# A nanobody on the helical face of a tick eclosion hormone-like protein

The surface covered by this nanobody was a largely helical patch on an eclosion hormone-like protein from Rhipicephalinae ticks, with a hydrophobic middle and glutamates around the edge. Every structure and outcome here reflects a computed view of the interface, and none was measured at the bench.

Target sequence: MTWKPQLNWACVAIAVVHLVAARISTRLPEATMICIENCGQCKIMYGEYFDGGKCAEECVSTVGYIQPDCDIADTIIKYLRRKP

Starting nanobody: QVQLVESGGGLVQAGGSLRLSCAASGSTSGIFAMGWYRQAPGKQRDFLAVILSSGSANYADSVKGRFTISRDNAKNTAYLQMNSLKVEDTAVYYCAALGAWYEITRYWGQGTQVTVSS

In silico complex, binder last:
């Protein structure tokens, strides 16, 4: 090898590019399934108050981008029924 | 419990087509999603496609346009139609299901081998 990476700003930039690429690659293929699983968990937790079907449909249409978290109301409020 | 049995794998020439089936049995009334994965030797298992009971589906970019997932809710069966097959598609193909609003468990089939020869 004619050069070695040093712990300097050039090495940091190369590492960041690799981390971003790896993160994007591993998230997109699996994210939809994980998103749908989270919808199922919320349906278990909230029962009739939670619209699991709408949640799962949005997981598919957004490729898992919505990221529902059953403990964080802002992420799931649109799937909760206003009255039982 | 849910059991998944894949079928339809085999040897096919490059450029050919193959249709995989995944039949679900057992406590199937709670299955709300079914999907396909594959694992080539020495590689991690890759997501390919998922389909909801409504018919809504999504695909990994690597197979979009060549593979089509479908399901028959009356038979509790999912299908993977694979067209324009390449040698790189050689893998064990696994069916998965997301079961039951009462328990979130990802169920797996035994896998079916697909071999694409040039």
């Amino acid at each position: 090898m004619t050069w070695k990476p040093q712990l300097n700003w050039a090495c940091v930039a190369i590492a960041v590019v690799h981390l971003v690429a790896a993160r994007i690659s591993t998230r997109l293929p699996e994210a939809t399934m994980i998103c749908i699983e989270n919808c199922g968990q919320c349906k278990i937790m909230y029962g009739e108050y939670f619209d699991g079907g709408k949640c799962a449909e949005e997981c598919v249409s957004t490729v898992g981008y919505i990221q529902p978290d059953c403990d964080i109301a802002d992420t799931i409020i649109k799937y909760l029924r206003r009255k039982p | 419990q849910v059991q998944l049995v894949e079928s339809g794998g085999g040897l096919v020439q490059a450029g050919g087509s193959l249709r995989l089936s995944c039949a679900a049995s057992g406590s199937t009334s709670g299955i709300f999603a079914m999907g396909w994965y594959r694992q080539a030797p020495g590689k991690q298992r890759d997501f390919l496609a998922v389909i909801l009971s409504s018919g809504s589906a999504n695909y990994a970019d690597s197979v979009k346009g060549r593979f089509t997932i479908s399901r028959d809710n009356a038979k509790n069966t999912a299908y993977l139609q694979m067209n324009s097959l390449k040698v790189e598609d050689t893998a064990v193909y696994y069916c998965a299901a997301l079961g039951a609003w009462y328990e979130i468990t990802r169920y797996w089939g035994q896998g079916t081998q697909v071999t694409v020869s040039s």

Numbering is sequential along each chain and follows no antibody scheme. At the start, the binder's F32, F47, V50, L52 and L98 covered the hydrophobic stretch around target M33, I36 and V60. CDR2 hydrogen-bonded to target E57, while CDR3 formed salt bridges with target E30 and E37. Each variant was made from the best design so far, the incumbent, and compared with it.

## 1. L52D+N58S

The model said L52D+N58S greatly weakened the interface. L52 had packed against target I36, A56, E57 and V60, and N58 had hydrogen-bonded to the V60 backbone. The variant could not be placed reliably, plausibly because aspartate brought charge into a greasy site beside a glutamate.

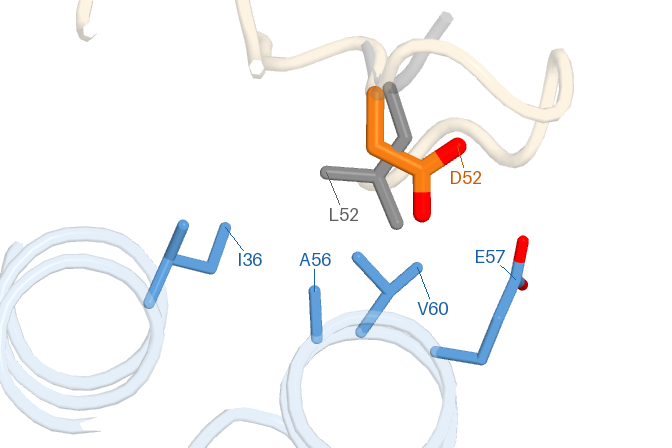
L52D laid onto the incumbent's pose, with the old side chain gray, the new one orange, and target I36, A56, E57 and V60 blue. Each close-up shows one of several predicted models, with close polar atoms joined by dashes; some don't hold up in repeat predictions, and the text doesn't count them.

## 2. S54N+S56T

The S54N+S56T variant was expected to bind more weakly than the incumbent. Both serines had hydrogen-bonded to target E57. N54 kept its bond, but T56 leaned on target V60 instead, suggesting that the new packing did not repay the lost hydrogen bond.

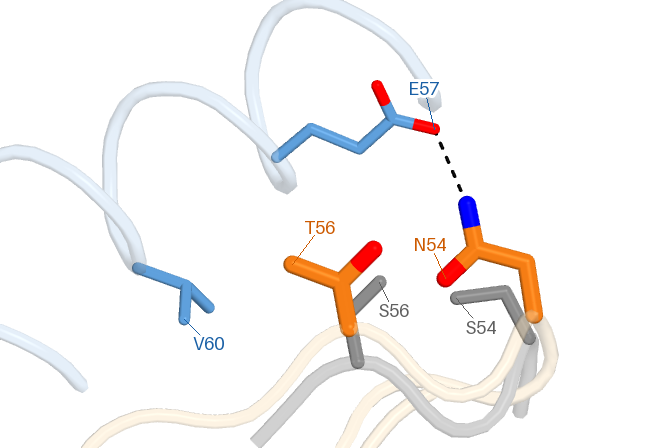
S54N and S56T with target E57 and V60.

## 3. A33L+Y102W

Against the target, A33L+Y102W was predicted to perform far worse than the incumbent. Binder A33 had only grazed target I36, as Y102 had target I44. No dependable pose emerged. Both swaps added bulk, so crowding was possible, but such light contacts did not explain the loss.

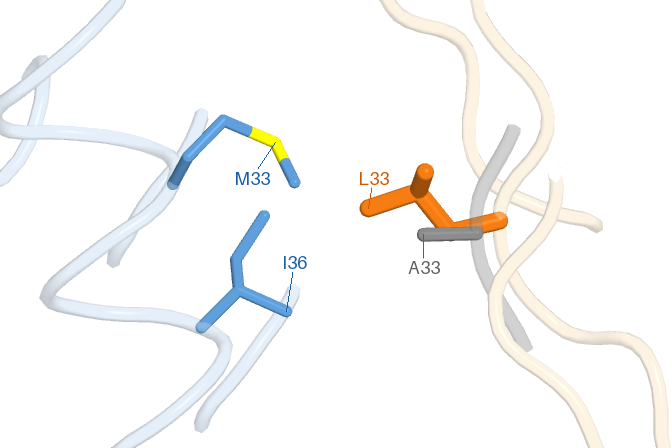
A33L beside target M33 and I36.

## 4. V50F+E103M

With V50F+E103M, predicted binding weakened sharply. V50 had sat against target T32 and M33, whereas E103 only brushed target I44. The variant's placement was uncertain; I suspect the phenyl ring was too large for the middle of the interface, though neither swap was tested alone.

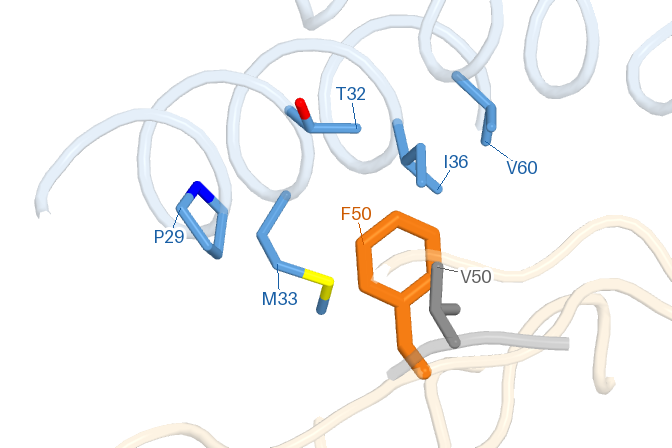
V50F among target P29, T32, M33, I36 and V60.

## 5. S56V+N58V

In the model, S56V+N58V left the interface much weaker. S56 had hydrogen-bonded to target E57, and N58 to the backbone of target V60. Valine side chains can make neither bond, which may be why no convincing pose remained.

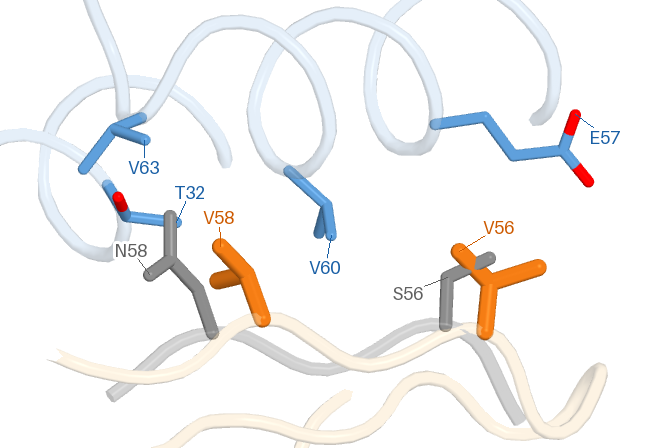
S56V and N58V with target T32, E57, V60 and V63.

## 6. S54Y+R106E

Far weaker binding than the incumbent's was expected of S54Y+R106E. S54 had bonded to target E57, while R106 had salt-bridged target E30 and E37 and lain against M33. The complex could not be modelled with confidence, and a glutamate facing two others was probably repelled.

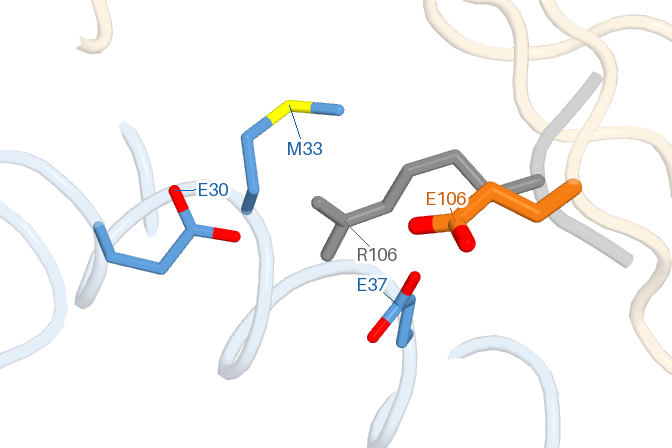
R106E laid onto the incumbent's pose, near target E30, M33 and E37.

## 7. L52Y+Y102I

The L52Y+Y102I variant fared far worse than the incumbent in prediction. It replaced the leucine nestled among target I36, A56, E57 and V60, along with a tyrosine that hardly reached target I44. No reliable pose was found, perhaps because the leucine's site could not accommodate a ring.

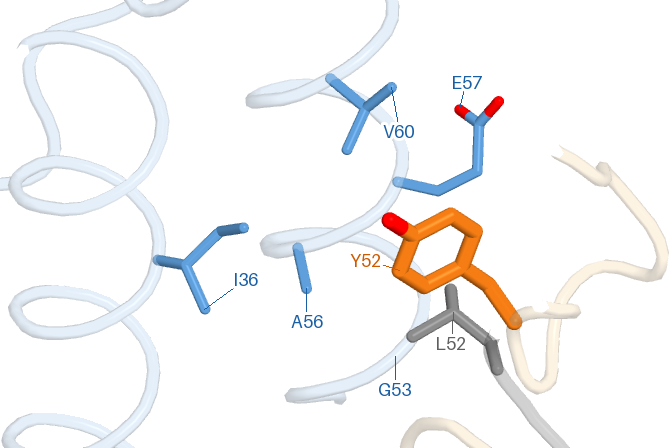
L52Y with target I36, G53, A56, E57 and V60.

## 8. S56F+R106I

With S56F+R106I, modelled binding fell steeply. These hydrophobic side chains could replace neither the serine's hydrogen bond to target E57 nor the arginine's salt bridges to target E30 and E37. Losing polar partners on both flanks may explain why the pose became uncertain.

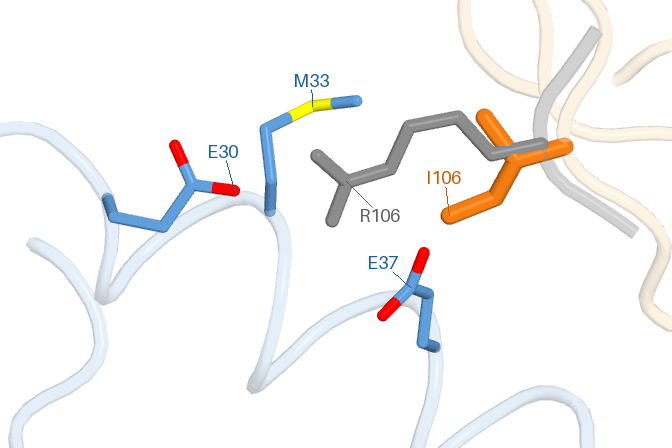
R106I overlaid on the incumbent's pose, with target E30, M33 and E37.

## 9. S54F+R106F

The model indicated that S54F+R106F badly weakened the interface. Again a hydrogen bond donor for target E57 went together with the charge facing target E30 and E37, and no trustworthy pose resulted. Aromatic bulk seemed a poor substitute, although the two losses could not be separated.

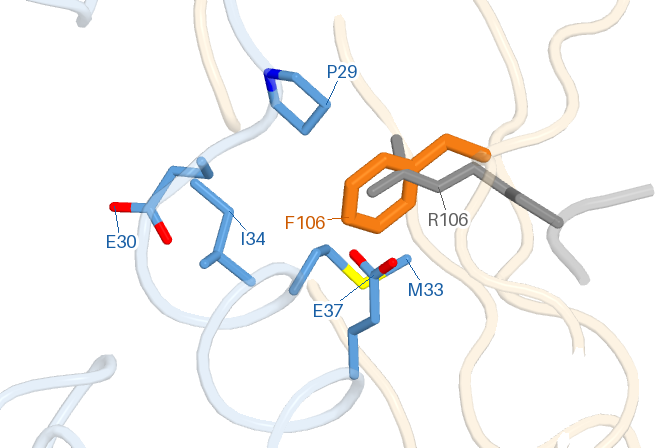
R106F near target P29, E30, M33, I34 and E37.

## 10. L52Y+I104F

The L52Y+I104F variant was expected to bind far less well than the incumbent. Besides altering the leucine on target I36 and V60, it enlarged I104, which had rested on target E37, G40 and I44. With no settled pose, either ring could have been responsible.

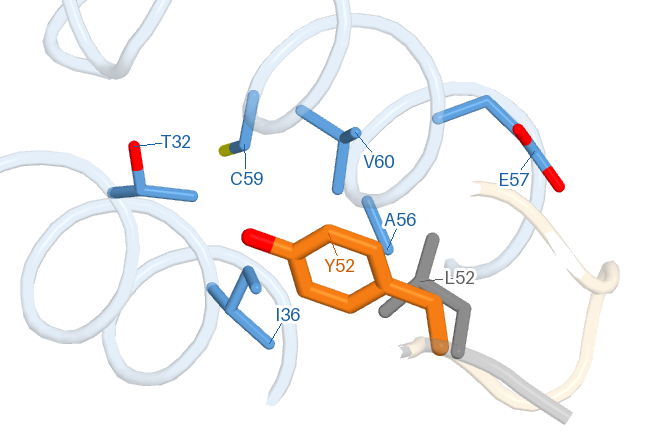
L52Y laid onto the incumbent's pose, with target residues including I36, A56, E57 and V60.

## 11. F32Y

Against the target, F32Y was predicted to perform about on par with the incumbent, and it was not kept. Tyrosine packed against target I36 as phenylalanine had, so the hydroxyl apparently added little. Elsewhere, binder F47 gained contact with target E30, and I104 lost its packing on target E37.

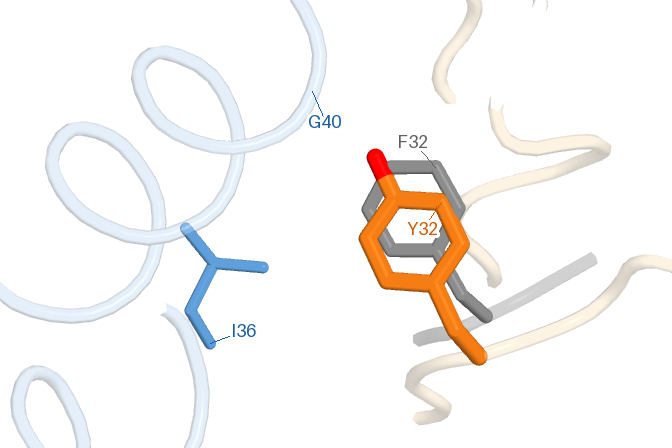
F32Y beside target I36 and G40.

## 12. L52Y

With L52Y alone, computed binding weakened drastically. Exchanging the leucine that lay against target I36, A56, E57 and V60 was enough to lose a credible pose. This swap could therefore account for variants 7 and 10, leaving their companion swaps unjudged.

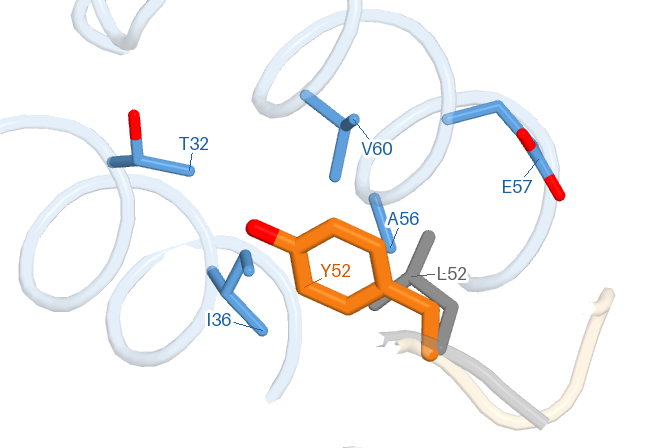
L52Y superposed on the incumbent's pose, among target T32, I36, A56, E57 and V60.

## 13. L52N+Y102L

The model gave L52N+Y102L a much weaker interface. Y102 had been marginal at target I44, so the likelier cause of the uncertain pose was losing leucine against target I36 and V60. Asparagine is similar in size but polar, suggesting that this site needed hydrophobicity as well as fit.

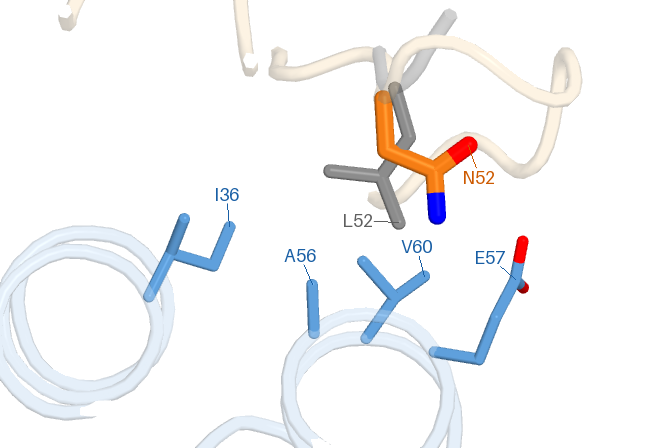
L52N laid onto the incumbent's pose, with target I36, A56, E57 and V60.

## 14. F32I+Y102E

The F32I+Y102E variant was expected to bind more strongly, and it became the incumbent. I32 touched target I36 more lightly than phenylalanine had, and E102, like the tyrosine, only skimmed target I44. Binder F47 traded target M33 for E30, N58 gained packing on target T32, and W101 reached target A56, while I104 eased off target I44. The benefit may have come from this resettling, since neither swap's own contacts explained it.

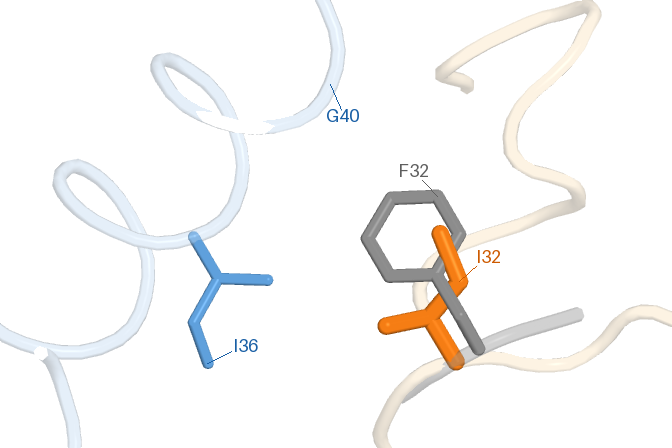
F32I beside target I36 and G40.

## 15. W101G

In prediction, W101G outperformed the incumbent, and it was carried forward with F32I+Y102E. The tryptophan had covered target C39, G40, K43, G52 and A56, whereas glycine scarcely met target I44. However, binder I32 and A33 now packed against target I36, and Y37 against target M33, although N58 lost its packing on target V60. My reading is that removing the large ring let neighbouring residues settle closer to the helix.

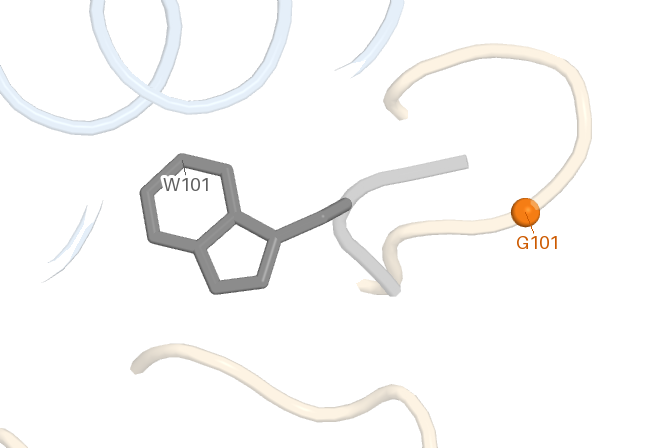
W101G with the old binder laid onto the new pose and no target residue near enough to draw.

## 16. A100I

With A100I, predicted binding held roughly steady, and the incumbent stayed. Alanine had made no consistent contact, while isoleucine lay against target G40, K43 and I44. Covering this end of the site, partly vacated by the tryptophan, apparently brought little net benefit.

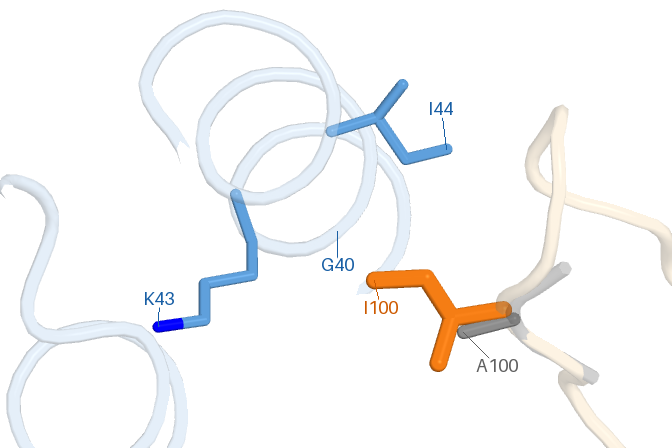
A100I with target G40, K43 and I44.

## 17. E103D+I104P

According to the model, E103D+I104P severely weakened the interface. In the incumbent, I104 lay along target E37, G40, Q41 and I44, but proline only grazed Q41. D103 lost the glutamate's faint touch on target I44, and binder L52 came away from target I36. Proline probably cost packing and distorted CDR3, though its effect was not isolated.

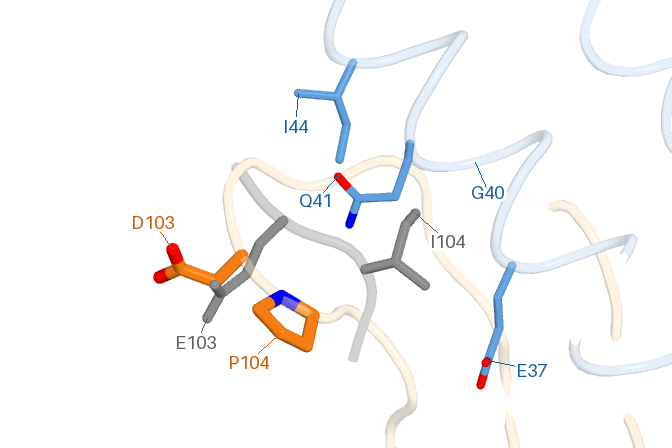
E103D and I104P with target E37, G40, Q41 and I44.

## 18. L52G+N58T

Much weaker binding than the incumbent's was expected of L52G+N58T. Glycine gave up target I36 and A56 and hardly reached E57 and V60. T58 kept the bond to the target V60 backbone but lost the asparagine's bond and packing with target T32.

Binder I32 gained target A56, and the backbones of S53 and S54 bonded to target E57. Across the site, Y37 lost its bond to target E30 and its packing on M33, and F47 left E30. Removing the leucine may have tipped the binder toward CDR2.

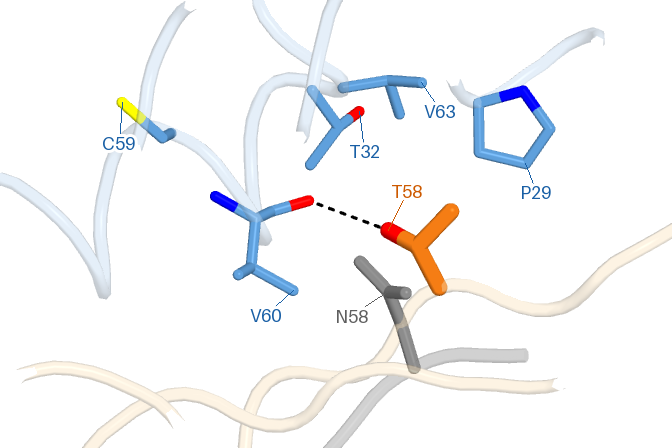
N58T among target P29, T32, C59, V60 and V63.

## 19. S54T+N58A

Against the target, S54T+N58A was predicted to do better than the incumbent, and both swaps were kept. T54 preserved the hydrogen bond to target E57 and added packing against it, plausibly through its methyl group. A58 gave up the hydrogen bonds to target T32 and V60 and simply rested on V60, while binder V50 gained target I36. The asparagine's bonds were thus dispensable here, but neither swap could be credited alone.

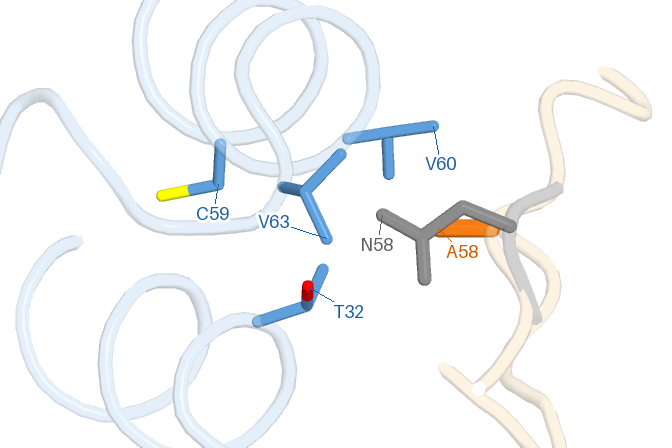
N58A with target T32, C59, V60 and V63.

## The final design and what the target wants

The best design was variant 19, carrying F32I+S54T+N58A+W101G+Y102E. Its interface was modelled with confidence, and its predicted binding was far better than that of the starting nanobody.

Final sequence: QVQLVESGGGLVQAGGSLRLSCAASGSTSGIIAMGWYRQAPGKQRDFLAVILSTGSAAYADSVKGRFTISRDNAKNTAYLQMNSLKVEDTAVYYCAALGAGEEITRYWGQGTQVTVSS

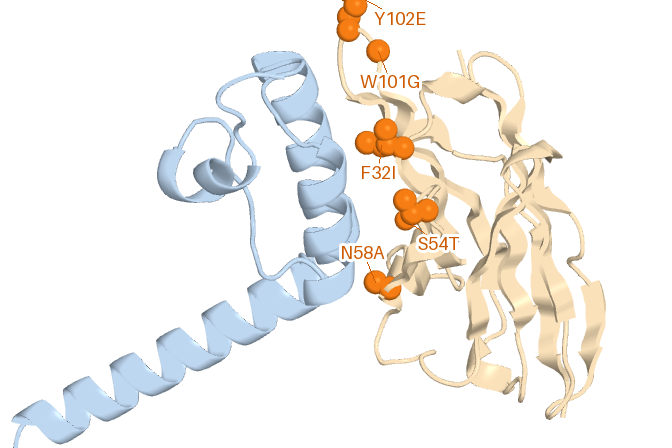
The whole final complex, with the target pale blue, the binder pale orange and side chains that differ from the start as orange spheres.

The predictions favored compact hydrophobic side chains over target M33, I36 and V60, supplied by binder I32, A33, V50, L52, A58 and L98. Leucine at binder position 52 was the clearest preference: tyrosine alone was very costly, and every pair that replaced the leucine also fared badly. Further along the helix, they favored keeping I104 against target E37, G40, Q41 and I44.

Around that core, they favored a polar partner for each glutamate: the small hydroxyl side chains of T54 and S56 for target E57, R106 for target E30 and E37, and the unvaried Y37 for E30.

Changes to avoid, on the evidence of paired swaps only, were extra bulk at binder positions 33 and 50, aromatics at 54, hydrophobic residues at 56, proline at 104 and loss of the positive charge at 106. More contact was not always rewarded, since the predictions were indifferent to isoleucine at 100 and preferred glycine to tryptophan at 101.